The target is a bacterial protein of the vicinal oxygen chelate (VOC) family, or possibly one domain of it. Its site consists of beta strands and adjoining loops, where aromatic and aliphatic side chains lie among many acidic ones.

Target sequence: MAVVGIHHVLVETHNFGKSAKFWQELGWRLVEDHGDSGKLVARGGGAYIWLNEVAPSRKPSVDIYFDVTDSDGFVPKSPVEIVEPFTSTHWGTKVMQVRDPDGRIVTLQAH

The starting design was a 64-residue minibinder that met this site with two helices: SRREIRQLRASLYYLIFVYGDTLWRRRRATRDPEEAAEVAAAQAEVYRRRKEKFRRLEELLREQ

The predicted pose of the binder on its target:
Amino acid sequence: MAVVGIHHVLVETHNFGKSAKFWQELGWRLVEDHGDSGKLVARGGGAYIWLNEVAPSRKPSVDIYFDVTDSDGFVPKSPVEIVEPFTSTHWGTKVMQVRDPDGRIVTLQAH
Amino acid sequence: SRREIRQLRASLYYLIFVYGDTLWRRRRATRDPEEAAEVAAAQAEVYRRRKEKFRRLEELLREQ
């Protein structure tokens, strides 16, 4: 079993309103607006952007969330470092966290 | 307003059950003290934001 695609990209920002305007000016549509977080979709489809406001003291990150079709058969090996194996979420999926060679946490979601 | 109430409820759901849950998963898994401190700071910010949003939501509901 393997990653089958990118589910979404988490984009952190110090200012949700300004960042949402930035992405919309590039052609993205803000389809969910929670005031300080929301969902942006492209007209052509594909992975969406989740935009999340964070404290000024935190350096904003960009994180990629990948799709896995079957959590039971997905057991990655070296050089993939498993930080947390697949465990159930509150919204009906399973999530695994792995670390890339630069130390970034990469999130894998199975449905 | 009704729109603001809907936005606060959606934002609270995200903070508690999605972002908050993600941070706890990272905290359980990390062995790096520097990463642990960064996650703990993010968790503290989530708790502050949750409290502020709950207060604002209560205020709006009393105005109905």

All structures and outcomes described here were computed with a structural model, so they are plausible but untested by experiment. Each round made one or two swaps in the parent, meaning the best design up to that point.

## Round 1: R49L and K53Y

Swapping R49L and K53Y together, both in the binder's second helix, was computed to be unfavorable. In the parent, both residues formed salt bridges with target D36, and R49 also hydrogen-bonded to the backbone of target E53. The variant could not be placed reliably on the target. Removing the positive charges beside D36 was a likely cause, though the paired swaps could not be judged separately.

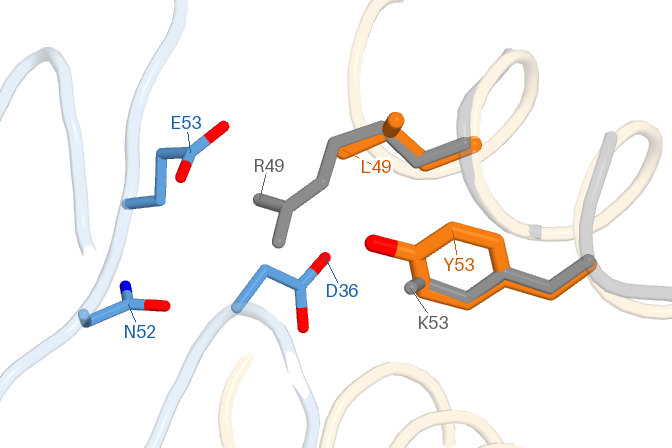
R49L and K53Y, overlaid on the parent's pose near target D36, N52 and E53, with old side chains gray, new ones orange and target residues blue. Each close-up shows one of several predicted models, with close polar atoms joined by dashes; the description keeps to bonds found in a majority of the models.

## Round 2: R25M

With R25M, in the first helix, predicted binding was reduced. The arginine had paired with target E84 and hydrogen-bonded to target T87 and the backbone of S88. Methionine is also long, but has neither a charge nor a side-chain donor, which may explain why no dependable binding arrangement emerged.

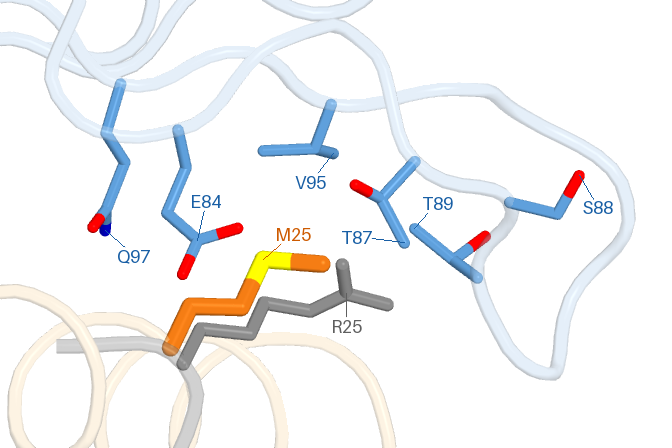
R25M beside target E84, T87, S88, V95 and Q97.

## Round 3: Y14F and E38D

Combining Y14F in the first helix with E38D in the second gave a better predicted binder, which became the parent. Y14 had rested against target W50 and N52. F14 kept those neighbors and also reached target L10, H34 and S37. Elsewhere, binder Y19, D21 and T22 gained contact with target N52, W91 and L10, respectively.

Binder E38 had lacked a consistent partner, and D38 only grazed target R58. The contacts thus suggested that the ring settled better without its hydroxyl, although this round alone could not divide the credit.

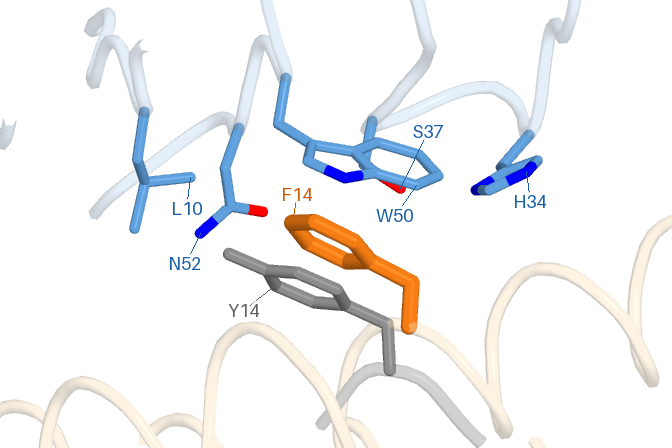
Y14F among target L10, H34, S37, W50 and N52.

## Round 4: F14M

F14M was predicted to be damaging. Of the target residues around the phenylalanine, methionine retained only W50. Binder Y19 and T22 also lost contact with target L10, and binder R49 lost a hydrogen bond to target N52. New contacts, including binder S11 with target D36 and binder Y19 with target V54, did not compensate. A flexible chain apparently filled this space less well than a flat ring.

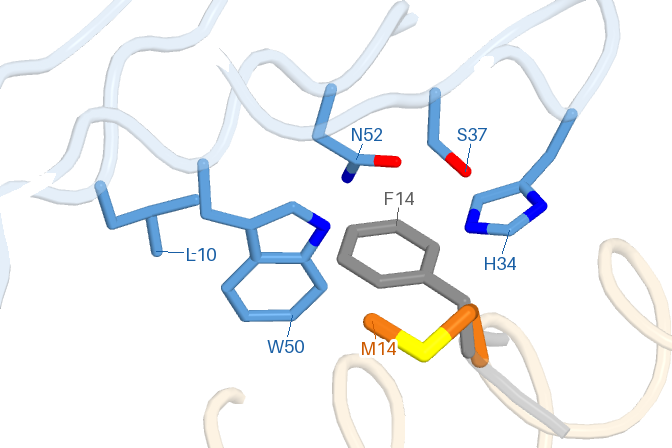
F14M with target L10, H34, S37, W50 and N52.

## Round 5: V18I

Predicted binding was improved by V18I, in the first helix, and the swap was carried forward. Both valine and isoleucine lay against target W50 and W91. Since the partners stayed the same, isoleucine's extra carbon probably gave a snugger hydrophobic fit against these tryptophans.

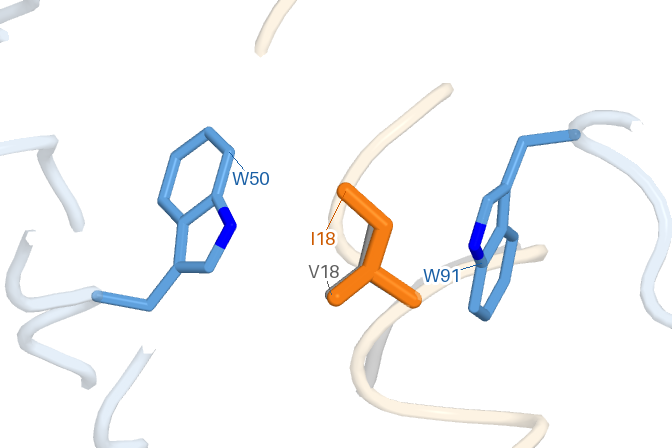
V18I next to target W50 and W91.

## Round 6: R31M

The swap R31M, in the binder's loop, produced a poorer predicted binder. R31 had formed a salt bridge with target E81 while lying against target R99, despite their like charges. Methionine removed that repulsion, but lost the bridge and scarcely reached R99. An uncharged, hydrophobic side chain may have been ill suited to this charged patch.

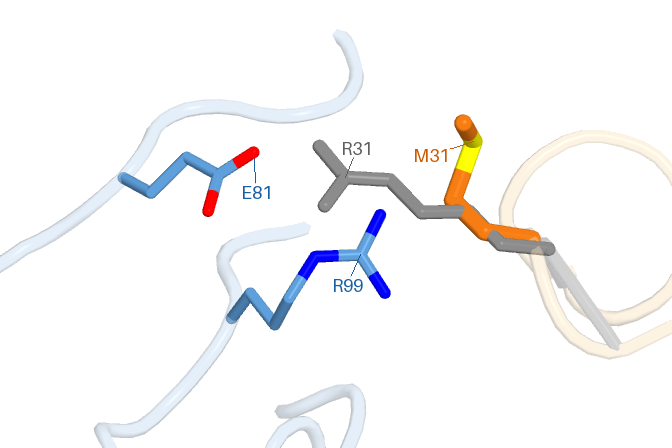
R31M near target E81 and R99.

## Round 7: S11A

S11A, in the first helix, left predicted binding essentially unchanged, and the parent kept its serine. Alanine leaned on target H34 as serine had, while binder R49 gained a hydrogen bond to the backbone of target D36. The serine hydroxyl therefore seemed dispensable.

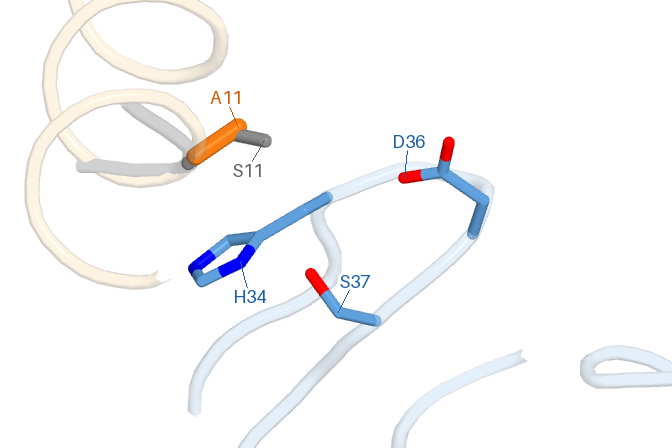
S11A alongside target H34, D36 and S37.

## Round 8: F14Y

Restoring tyrosine with F14Y was computed to be strongly unfavorable. F14 had nestled among target L10, S37, W50 and N52, whereas the variant had no trustworthy placement. The added hydroxyl may have crowded this space or been costly to bury. The starting design had accommodated tyrosine, so the severity could depend on the other swaps. Still, this isolated reversal supported a role for phenylalanine in the gain of round 3.

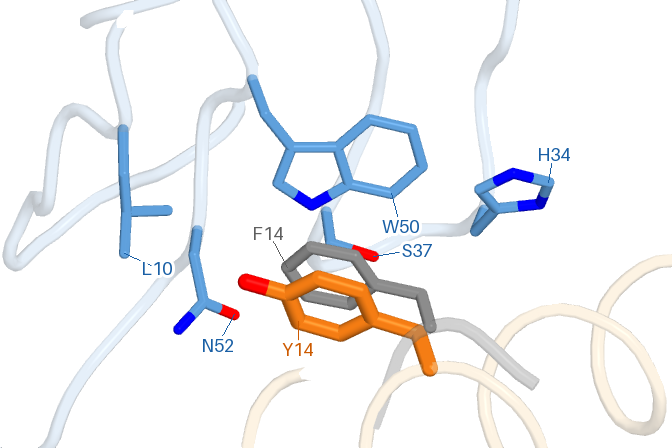
F14Y amid target L10, H34, S37, W50 and N52.

## Round 9: S11T and R31T

Together, S11T and R31T made a far poorer predicted binder. In the parent, S11 touched target H34, and R31 engaged target E81 and R99. The variant's position was too uncertain for its contacts to be read. Branched threonine might have fitted badly at helical position 11, or been too short and uncharged to serve at 31, but neither swap could be blamed alone.

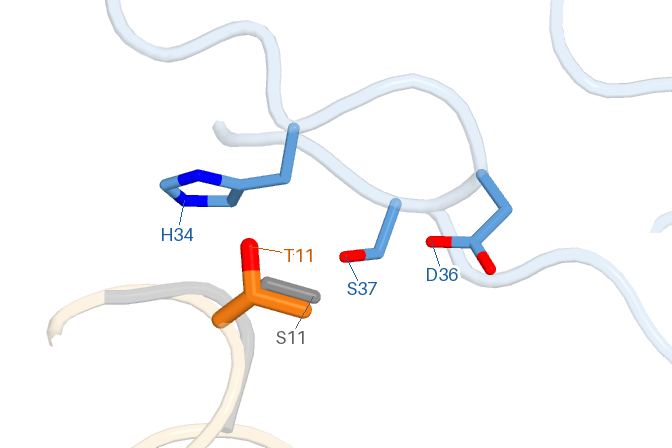
S11T with target H34, D36 and S37.

## Round 10: K53R

K53R reduced predicted binding. Arginine formed a salt bridge with target D36 just as lysine had, so the contacts did not explain the loss. Preserving a charge and its partner was no guarantee of an equivalent design.

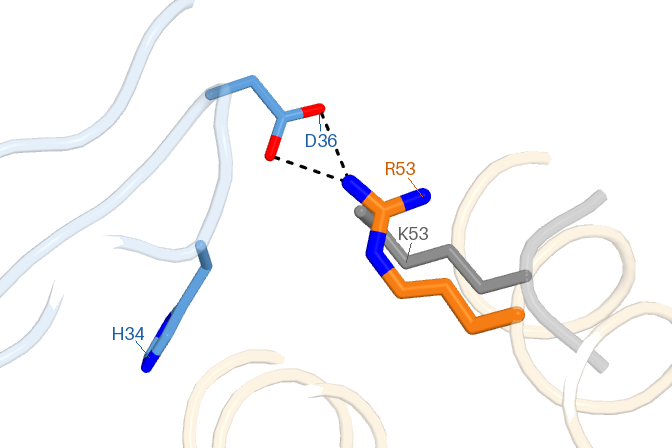
K53R near target H34 and D36.

## Round 11: T22F

T22F, in the first helix, was predicted to be highly advantageous and entered the parent. Threonine had touched target L10 and hydrogen-bonded to target Y65. Phenylalanine gave up that bond, stayed against L10 and extended to target D63. The larger ring probably covered more of the strand surface, which can outweigh a hydrogen bond that must compete with water.

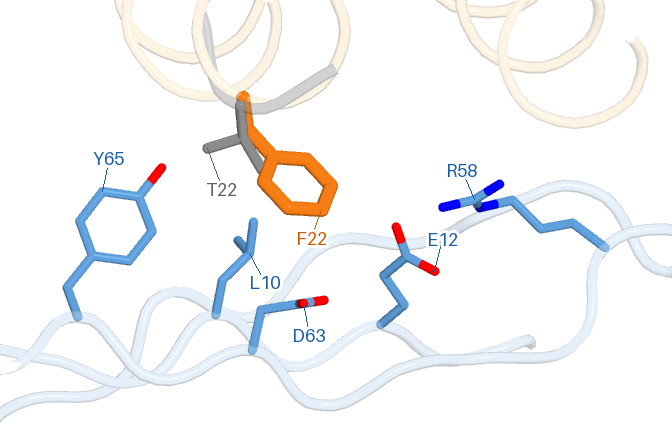
T22F among target L10, E12, R58, D63 and Y65.

## Round 12: R49F

Predicted binding was sharply reduced by R49F. Arginine had linked the second helix to the target through a salt bridge with D36 and hydrogen bonds to N52 and the backbone of E53. Phenylalanine found no lasting partner. Binder S11 also traded contact with target H34 for a hydrogen bond to D36, and binder E45 met target A55, hinting at a shifted binder. The ring presumably could not replace arginine's polar network.

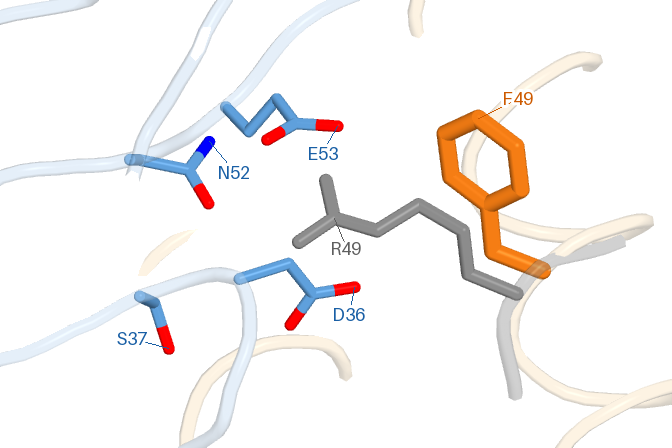
R49F beside target D36, S37, N52 and E53.

## Round 13: K53I

The K53I variant was a poorer predicted binder. The salt bridge with target D36 disappeared, and isoleucine made no persistent contact in its place. Taken with round 10, this suggested that the position benefited from a positive charge, particularly in lysine's slender form.

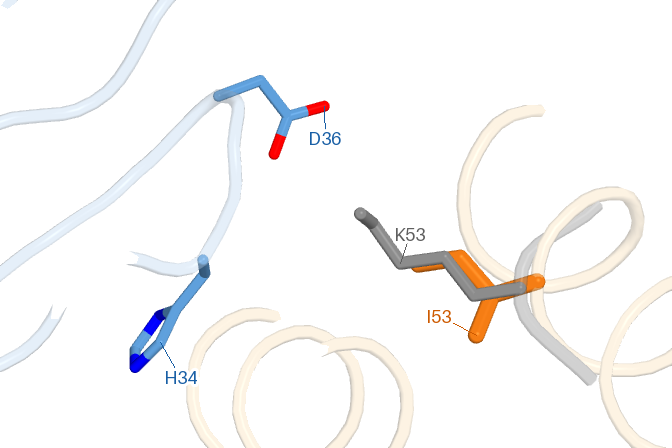
K53I with target H34 and D36.

## Round 14: R31E

Reversing the loop residue's charge with R31E was predicted to be tolerated, with no clear gain, so arginine stayed. In this parent, R31 still lay against target R99 but no longer bridged to target E81. Glutamate kept the R99 contact and added a salt bridge to it, while bringing negative charge close to E81. Attraction and repulsion may have roughly cancelled.

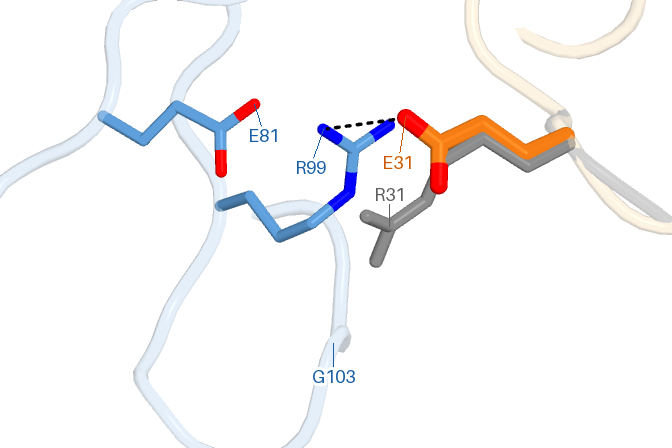
R31E near target E81, R99 and G103.

## Round 15: Q7N

Q7N, early in the first helix, was computed to be very unfavorable. Glutamine had only brushed target D33 and H34, yet the asparagine variant could not be docked with any certainty. Such faint contacts did not account for so large an effect. Asparagine's lower tendency to form a helix was one possible cause.

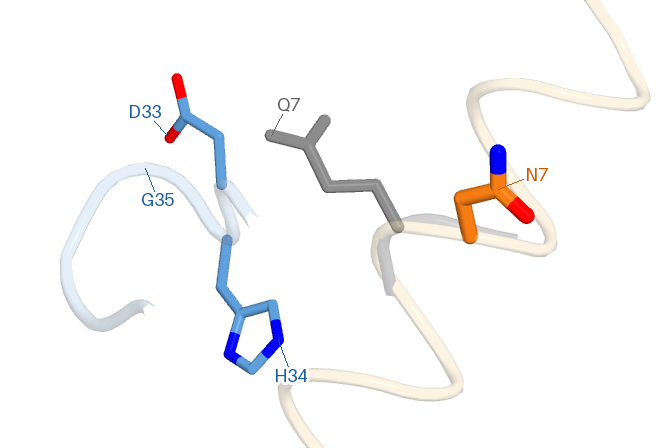
Q7N, overlaid on the parent's pose beside target D33, H34 and G35.

## Round 16: Q7E

With Q7E, predicted binding was about unchanged, and the parent was retained. Glutamate skimmed target D33 and H34 as glutamine had. Both are longer than asparagine and more at home in a helix, so length or helix preference seemed to matter more here than charge.

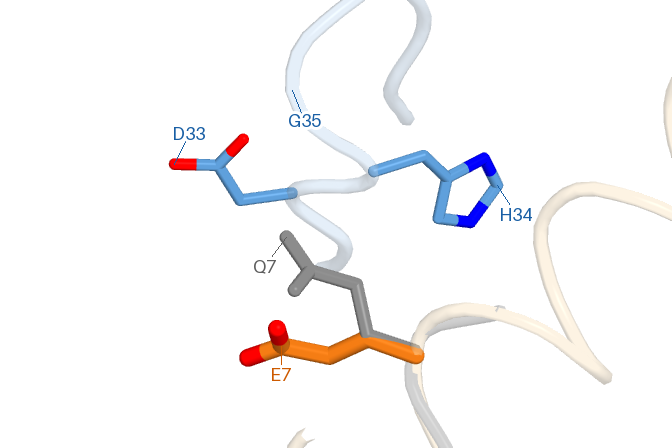
Q7E next to target D33, H34 and G35.

## The final design

The best design came from round 11 and carried Y14F, V18I, T22F and E38D. It was a far better predicted binder than the start, with a confidently modelled interface.

Final sequence: SRREIRQLRASLYFLIFIYGDFLWRRRRATRDPEEAADVAAAQAEVYRRRKEKFRRLEELLREQ

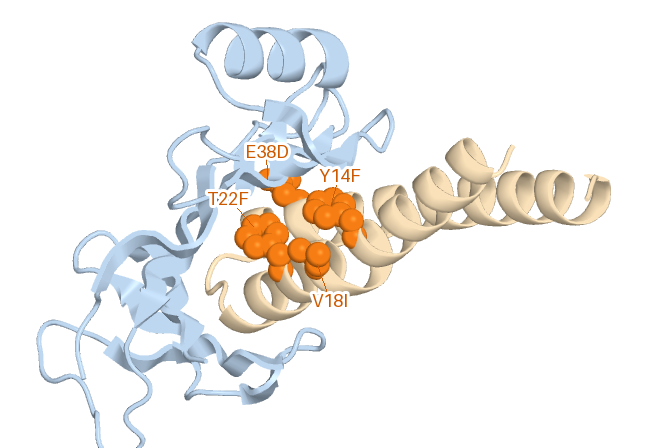
The whole final complex, with the target pale blue, the binder pale orange and the side chains changed by Y14F, V18I, T22F and E38D as orange spheres.

## What this target wants from a binder

The predictions favored a well-filled hydrophobic face on the binder's first helix: phenylalanine at 14 against target H34, S37, W50 and N52, isoleucine at 18 against target W50 and W91, and phenylalanine at 22 against target L10 and D63.

Around that face, they favored long, positively charged side chains. Binder R49 and K53 both paired with target D36, while binder R25 hydrogen-bonded to target T87 and the backbone of S88. Binder R26 and R28 formed salt bridges with target D63 and E84, respectively, though neither was varied. There was more freedom at binder position 7 (glutamine or glutamate), 11 (serine or alanine) and 31 (arginine or glutamate).

The predictions argued against tyrosine or methionine at 14, asparagine at 7, arginine at 53, and threonines at 11 and 31 together. They also disfavored the hydrophobic replacements tried at 25, 31, 49 and 53. Added hydrophobic bulk was predicted to help at 18 and 22, where it faced the target's tryptophans and leucine, while these charged positions were better left charged.